The target is a DUF5678 domain-containing protein from an Acidobacteriota bacterium.

Target sequence: MSAEQKTRLAAELDYYAAHKREWLKEHCEKYVVIQDDNVLGFYASFEAAFRAGVGAFGVGRDFLVQQVLEHEPVYFVY

Starting nanobody, numbered sequentially along the chain: QVKLQESGGGLVQPGESLTLSCAVSVRVSSLYFLGWYRQAPGKQREMVASITSGGSTDYLDSVKGRFTVSRDNTKNTVKLQMNSLKPEDTAIYYCNAVEKYGNYFGAYWGQGTQVTVSS

The predicted pose of the binder on its target:
Amino acid sequence: MSAEQKTRLAAELDYYAAHKREWLKEHCEKYVVIQDDNVLGFYASFEAAFRAGVGAFGVGRDFLVQQVLEHEPVYFVY
Amino acid sequence: QVKLQESGGGLVQPGESLTLSCAVSVRVSSLYFLGWYRQAPGKQREMVASITSGGSTDYLDSVKGRFTVSRDNTKNTVKLQMNSLKPEDTAIYYCNAVEKYGNYFGAYWGQGTQVTVSS
């Protein structure tokens, strides 16, 4: 992950990392939507999660959608 | 960090055209998708147009045939060509980008540009 990505969503990524173990118990493979320390919910697909985030936070607010996985996939280098 | 900046908004007469541009701080070809949303006061926000990394586009039904989204990998921009503008197109238009790294999807927004079509 590049330094640019960490700057805008660093708090959300830290929140995910801190809660991932707990979330794996009942939300494995679901998509969690996070802004700051606000967890909107867990969704069955990226499309559902993204739509919910836009609906809840409105246009113009950054947010994280992350699939809850025990082992993170290899990150792409850009 | 992903930074997005919209430009090209303004006041126009019905039937006129505008081109919105979104400058992106990362390569547009590396983004999961890019899009344009709009919101008028007191109305629900709506997705106007989107374009994927593979070049597939999608449009709101009411703008099909009038609006065209495109990306310019050389200038690192996403554009929205808006033809045959109508008063109902009046809104703030926001550029949106989604990055994907493995199971991480970051959704990022610009600050918006106002488009006003006089009635």

All structures and binding outcomes here are computed predictions, not laboratory measurements.

Q: Tyr108, in the binder's CDR3 loop, rests against target Arg8, Leu9 and Asp62. What does Tyr108Thr do?

A: The swap is predicted to be severely damaging, and the variant cannot be placed on the target with confidence. Threonine is short and branches close to the backbone, so it probably cannot cover the surface the ring did. The starting design remains the incumbent.

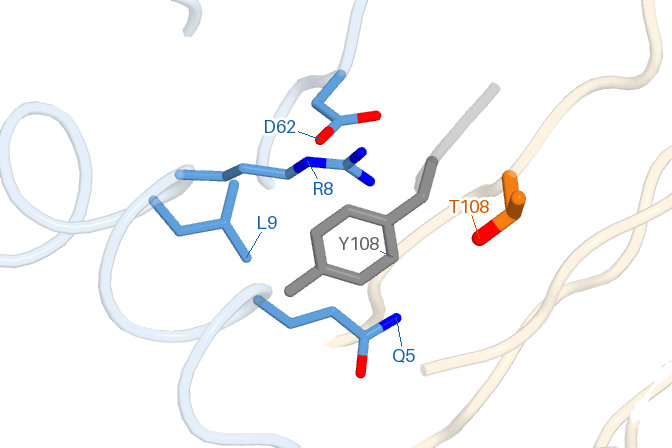
Tyr108Thr near target Arg8, Leu9 and Asp62, with the old side chain in gray, the new one in orange and target residues in blue. Only one of the repeated predictions is pictured each time, with dashes for its possible hydrogen bonds; the text follows the consensus of the predictions, so the two can differ.

Q: In CDR3, Glu99 grazes target Gln5, while Asn103 hydrogen-bonds to the backbone of target Gln67 and touches Leu69. How does Glu99Gln + Asn103Tyr fare?

A: It ranks lower, with no reliable pose. Tyrosine may be unable to replace the bond made by asparagine's compact amide, though the lost charge at binder position 99 could also matter.

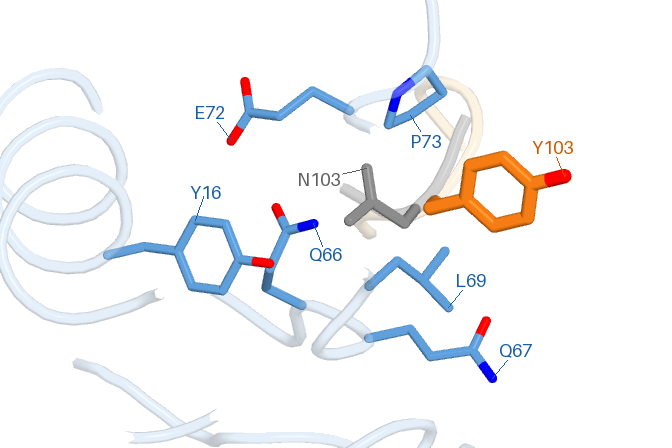
Asn103Tyr beside target Gln67, Leu69 and Pro73.

Q: Gly102 in CDR3 only brushes target Pro73 and Phe76, and Tyr108 lies on target Arg8, Leu9 and Asp62. What about Gly102Trp + Tyr108Asp?

A: This variant ranks far lower, and its placement is uncertain. Aspartate would put a short, negative side chain beside the target's greasy Leu9 and acidic Asp62, and tryptophan may restrict a loop that glycine left flexible. Either could be responsible.

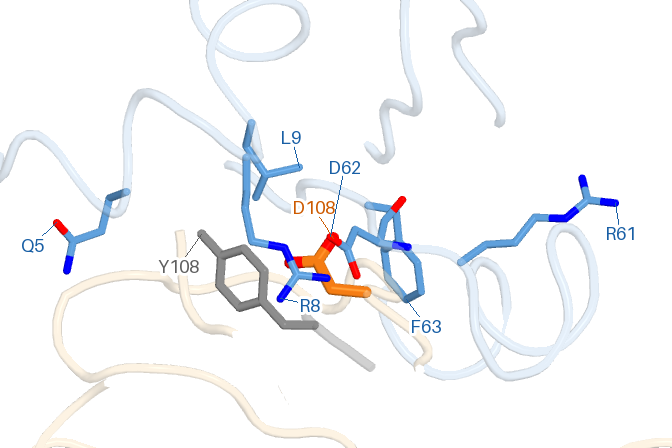
Tyr108Asp near target Arg8, Leu9 and Asp62, with the variant laid onto the earlier design's pose.

Q: Phe33, in CDR1, packs against Phe46 and Phe50 on a target helix. What happens with Phe33Arg?

A: The swap is predicted to be advantageous, and the variant becomes the incumbent. Arg33 gives up the aromatic packing and forms a salt bridge with target Glu47. The charge pair seems to be worth more here than the ring, perhaps because other binder residues still cover both phenylalanines.

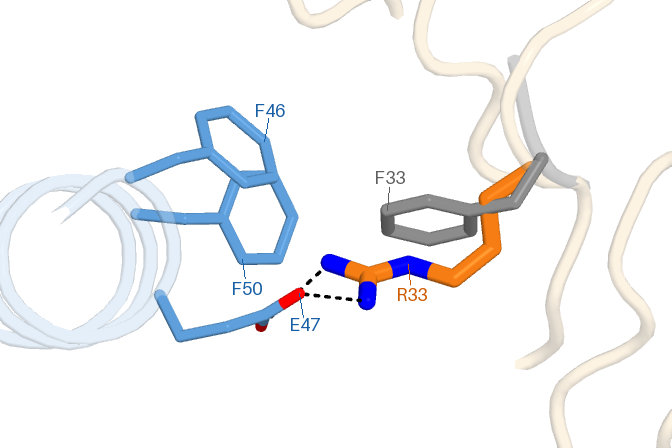
Phe33Arg beside target Phe46, Glu47 and Phe50.

Q: Phe105 in CDR3 touches target Tyr31, Phe46 and Val65, and pairs backbone to backbone with Val65. How does Phe105Tyr compare?

A: It is predicted to be tolerated, ranking about level, so the incumbent stays. Tyrosine keeps the same contacts, and its hydroxyl finds no evident partner.

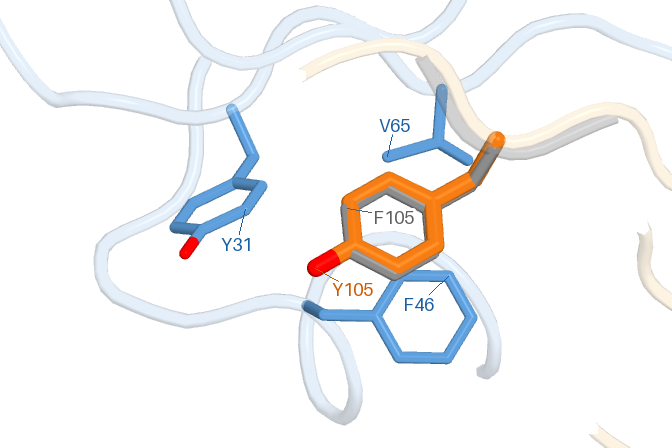
Phe105Tyr among target Tyr31, Phe46 and Val65.

Q: Gly102 skims target Pro73, and nearby in CDR3, Tyr104 packs against target Leu13 and Leu64. What comes of Gly102Gln + Tyr104Gln?

A: The pair ranks lower. Gln102 touches target Pro73 and hydrogen-bonds to its backbone, while binder Asn103 trades its Pro73 contact for a bond to target Gln66. Gln104, however, only grazes its neighbors. The thinner packing at 104 may outweigh the new hydrogen bonds, although neither swap is tested alone.

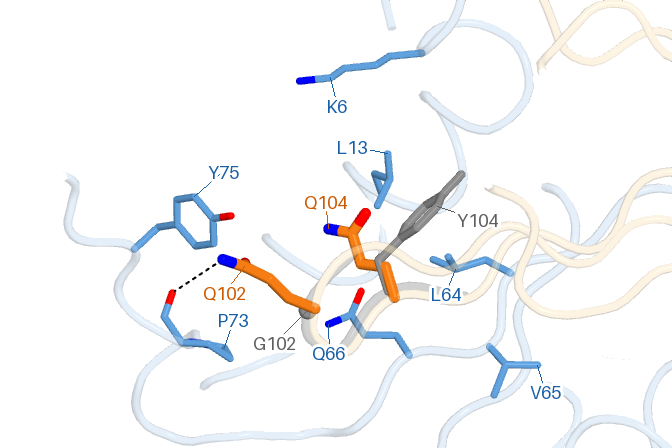
Gly102Gln and Tyr104Gln with target Leu13, Leu64, Gln66 and Pro73.

Q: Val98 in CDR3 sits against target Phe46 and Phe50, and Tyr108 against target Arg8, Leu9 and Asp62. What is the effect of Val98Phe + Tyr108Trp?

A: The prediction is heavy damage, with no dependable pose. Both swaps add bulk where the existing residues already meet the target, so crowding at one or both sites is plausible.

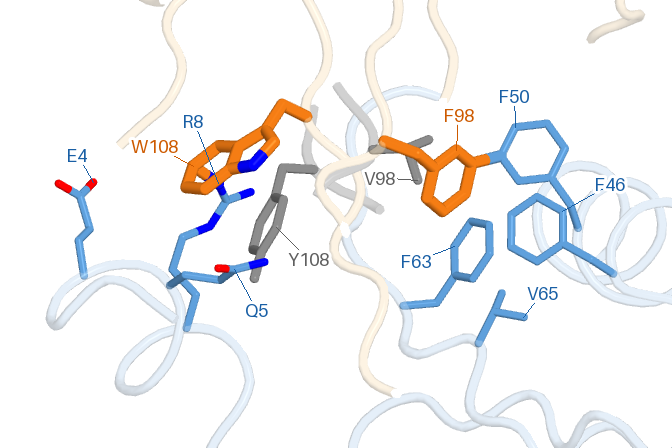
Val98Phe and Tyr108Trp near target Arg8, Phe46, Phe50 and Phe63.

Q: Tyr32 in CDR1 leans on target Phe46, as does Phe105, which also meets target Tyr31 and Val65. Where does Tyr32Glu + Phe105Asn land?

A: It ranks far below the incumbent, and no convincing complex emerges. Both rings give way to polar groups, probably leaving target Phe46 poorly covered. Glu32 could also be repelled by target Glu47.

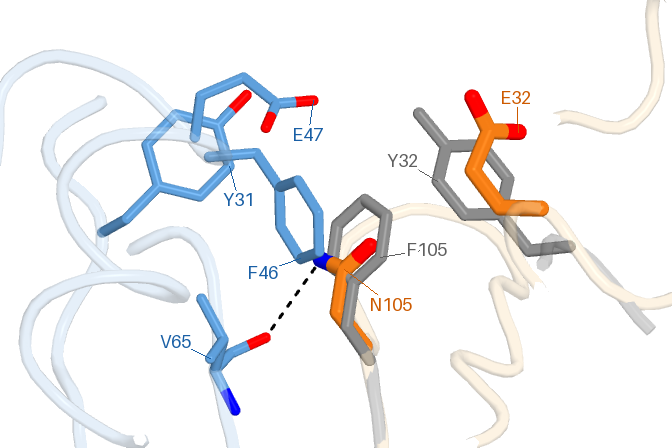
Tyr32Glu and Phe105Asn around target Tyr31, Phe46, Glu47 and Val65.

Q: Tyr101 in CDR3 touches Met1, at the very start of the target chain. What does Tyr101Lys change?

A: The rank hardly moves, so the swap is predicted to be tolerated but is not kept. Lys101 lies against target Tyr75 instead, apparently exchanging one peripheral contact for another.

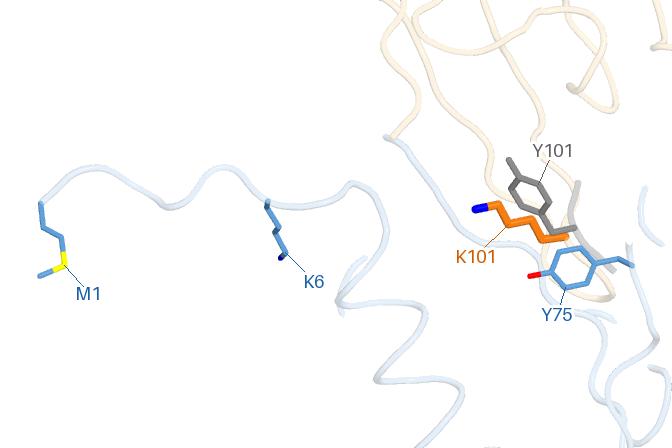
Tyr101Lys with target Met1, Lys6 and Tyr75.

Q: Tyr104 contacts target Leu13 and Leu64, and Tyr108 contacts target Arg8, Leu9 and Asp62. How does Tyr104Arg + Tyr108Phe do?

A: This variant ranks higher and takes over as the incumbent. Arg104 keeps target Leu13 and reaches Gln66 and Tyr75 in place of Leu64, while Phe108 retains the tyrosine's partners. Arginine's long stem and polar tip may suit this mixed surface, and the hydroxyl at 108 looks dispensable. The gain cannot be assigned to either swap alone.

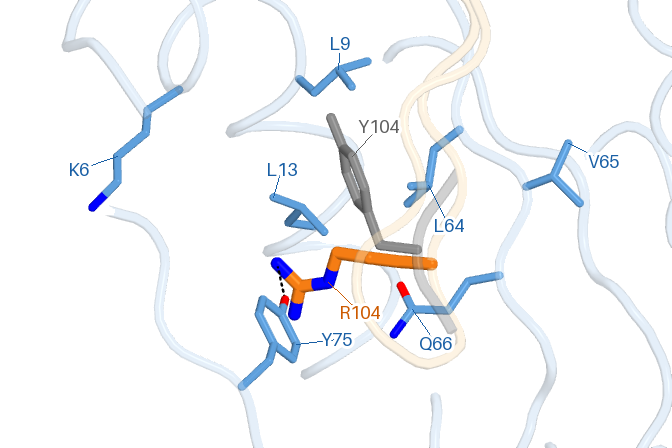
Tyr104Arg among target Leu13, Leu64, Gln66 and Tyr75.

Q: Binder Tyr32 packs against target Phe46. What follows from Tyr32Phe?

A: The result is a predicted tie, and Tyr32 stays. Phenylalanine makes the same contact, suggesting that the hydroxyl adds little. Elsewhere, the binder's framework Arg45 loses a hydrogen bond to the backbone of target Val54, at no apparent cost.

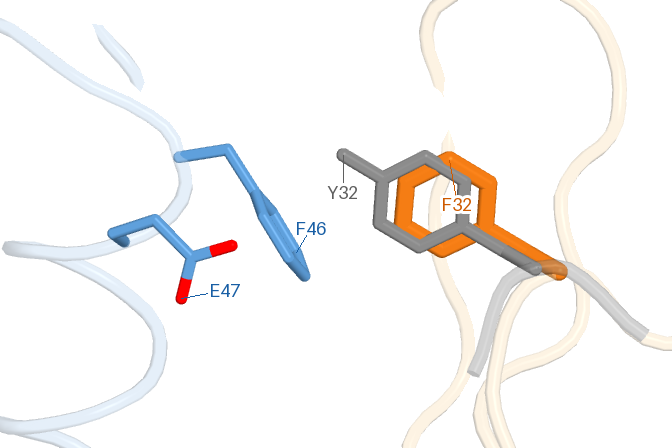
Tyr32Phe next to target Phe46 and Glu47.

Q: Arg104 lies along target Leu13, Gln66 and Tyr75. Ala107, also in CDR3, touches target Phe50 and Phe63 and shares a backbone hydrogen bond with Phe63. What about Arg104Trp + Ala107Asn?

A: The combination is predicted to be very damaging. Trp104 packs against target Leu9, Leu13, Leu64 and Gln66, and Asn107 keeps alanine's contacts, so the contacts alone do not explain the drop. One possibility is the cost of burying a polar amide against the target's phenylalanines.

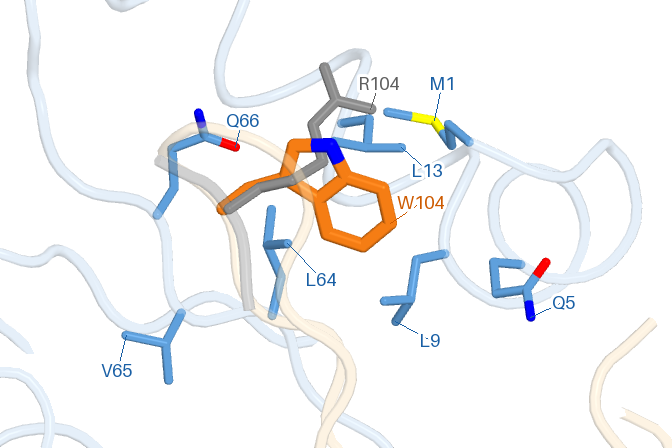
Arg104Trp among target Leu9, Leu13, Leu64 and Gln66.

Q: Binder Phe108 rests on target Arg8, Leu9 and Asp62. How does Phe108Val perform?

A: It ranks far lower. Val108 has no stable contact with the target. Binder Val2 and Arg45 also lose hydrogen bonds to target Arg8 and Val54, respectively, and Arg104 slips off target Gln66. Valine has much the same shape as threonine, so being hydrophobic seems insufficient without the reach.

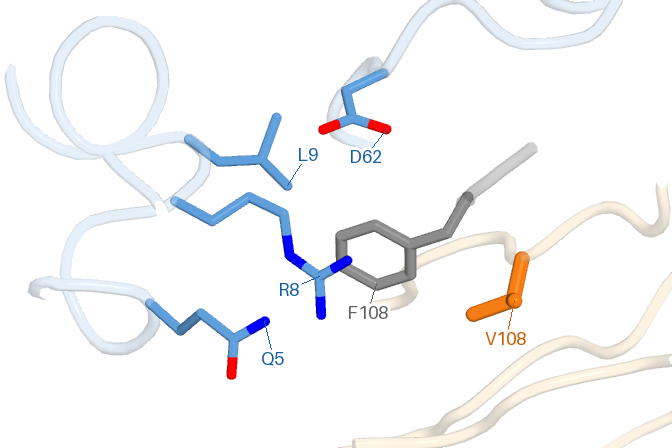
Phe108Val near target Arg8, Leu9 and Asp62.

Q: Val98 meets target Phe46 and Phe50, while Gly106 in CDR3 lightly touches target Leu9 and Phe63. What does Val98Met + Gly106Asp bring?

A: A large loss is predicted, and the pose becomes unreliable. Aspartate adds a charge near hydrophobic target residues, between binder positions that pair with the target's backbone. Methionine may also be too long for valine's space, and the two effects cannot be separated.

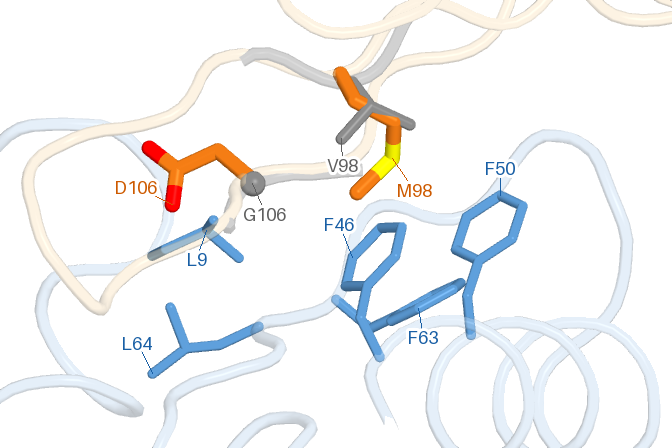
Val98Met and Gly106Asp near target Leu9, Phe46, Phe50 and Phe63.

Q: With Arg104 and Phe108 now in the binder, Phe105 still touches target Tyr31, Phe46 and Val65. How does Phe105Tyr fare in this setting?

A: Once again it is predicted to be tolerated, with no real gain, and Phe105 remains. The packing and the backbone bond to target Val65 persist, so either ring appears to serve.

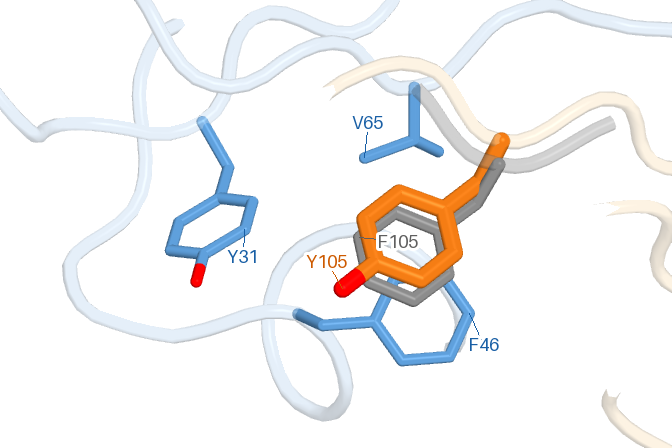
Phe105Tyr with target Tyr31, Phe46 and Val65.

Q: Tyr101 now lies against target Tyr75 and Val77, and Phe108 against target Arg8, Leu9 and Asp62. What is the result of Tyr101Lys + Phe108Leu?

A: The pair is predicted to be advantageous and becomes the incumbent. Lys101 keeps target Tyr75 and Leu108 keeps the ring's partners, although binder Arg45 loses its bond to target Val54 and its contact with Gly58. Leucine branches farther from the backbone than valine or threonine, which may give it the necessary reach. Tyr101Lys alone was neutral in an earlier design, hinting that leucine contributes, but the contacts do not show why the rank rises.

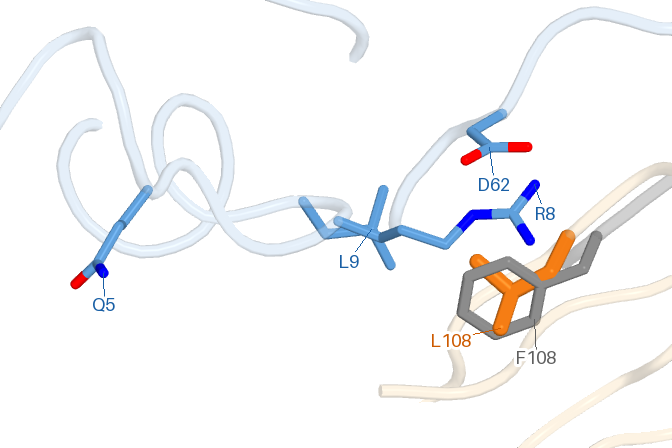
Phe108Leu against target Arg8, Leu9 and Asp62.

Q: Binder Ala107 sits against target Phe50 and Phe63, bonded to the backbone of the latter. What does Ala107Phe do?

A: The variant falls far below the incumbent. Phe107 keeps those contacts and adds target Phe46 and Val65, and binder Arg45 regains target Gly58. But binder Val98 loses target Phe46 and Phe50, and the framework's Trp109 loses target Val54. The ring seems to wedge into occupied space, displacing its neighbors.

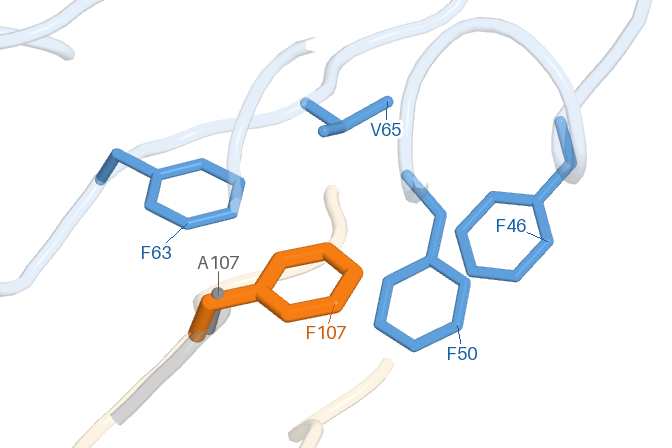
Ala107Phe among target Phe46, Phe50, Phe63 and Val65.

Q: Binder Asn103 bonds to the backbone of target Gln67 through both its backbone and its side chain, and touches Leu69, Glu72 and Pro73. How does Asn103Tyr do alone?

A: It ranks lower and is not kept. Tyr103 preserves the backbone pairing and the contact with target Leu69, but loses the side-chain bond along with Glu72 and Pro73. The small amide probably fits this spot better than a ring, which may also help explain the earlier result with Glu99Gln + Asn103Tyr.

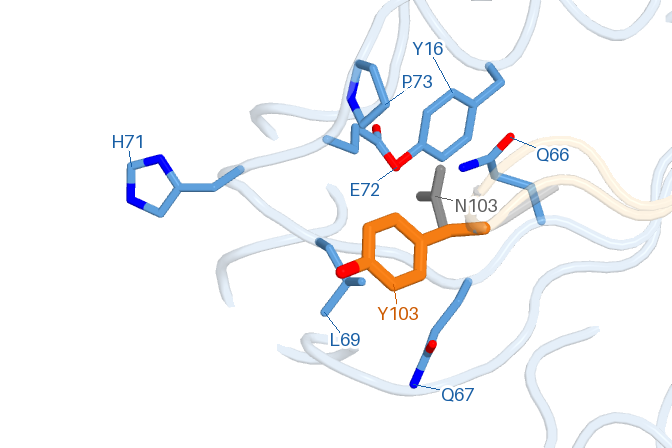
Asn103Tyr beside target Gln67, Leu69, Glu72 and Pro73.

The best design overall carries Phe33Arg + Tyr101Lys + Tyr104Arg + Tyr108Leu. It ranks far above the start, and its interface is predicted with confidence.

Final sequence: QVKLQESGGGLVQPGESLTLSCAVSVRVSSLYRLGWYRQAPGKQREMVASITSGGSTDYLDSVKGRFTVSRDNTKNTVKLQMNSLKPEDTAIYYCNAVEKKGNRFGALWGQGTQVTVSS

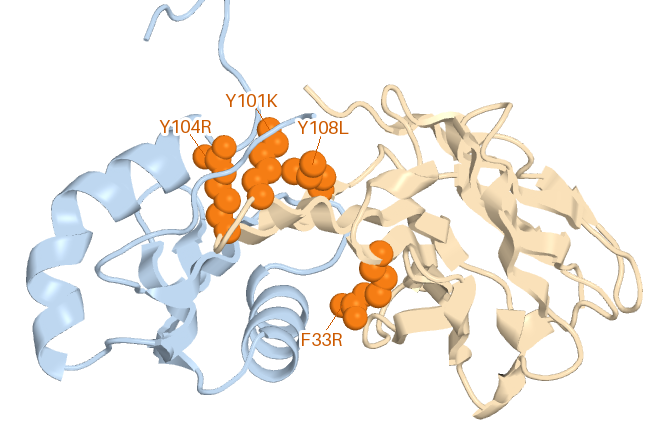
The whole final complex, with the target in pale blue, the binder in pale orange and the side chains that differ from the start as orange spheres.

For this target, the predictions favor a CDR3 whose residues 103, 105 and 107 pair with the backbone of target Gln67, Val65 and Phe63. They favor asparagine at binder position 103, phenylalanine or tyrosine at 105, and a small alanine at 107. Around target Phe46 and Phe50, the best designs keep a ring at binder position 32 and valine at 98, with Arg33 pairing with target Glu47. Framework residues Tyr37, Arg45, Tyr94 and Trp109, never varied here, cover the patch around target Val54 and Val59.

Binder position 108 appears to need a hydrophobic side chain that reaches target Arg8, Leu9 and Asp62. Leucine features in the best design, and phenylalanine and tyrosine also make these contacts. Arginine at 104 and lysine at 101 fit well, though each came in with another swap.

The predictions argue against valine or threonine at 108, phenylalanine at 107 and tyrosine at 103. Less certainly, since the evidence comes from paired swaps, they disfavor extra bulk at 98, aspartate or tryptophan at 108, and small polar or acidic side chains at 32, 105, 106 and 107, which face the target's hydrophobic residues.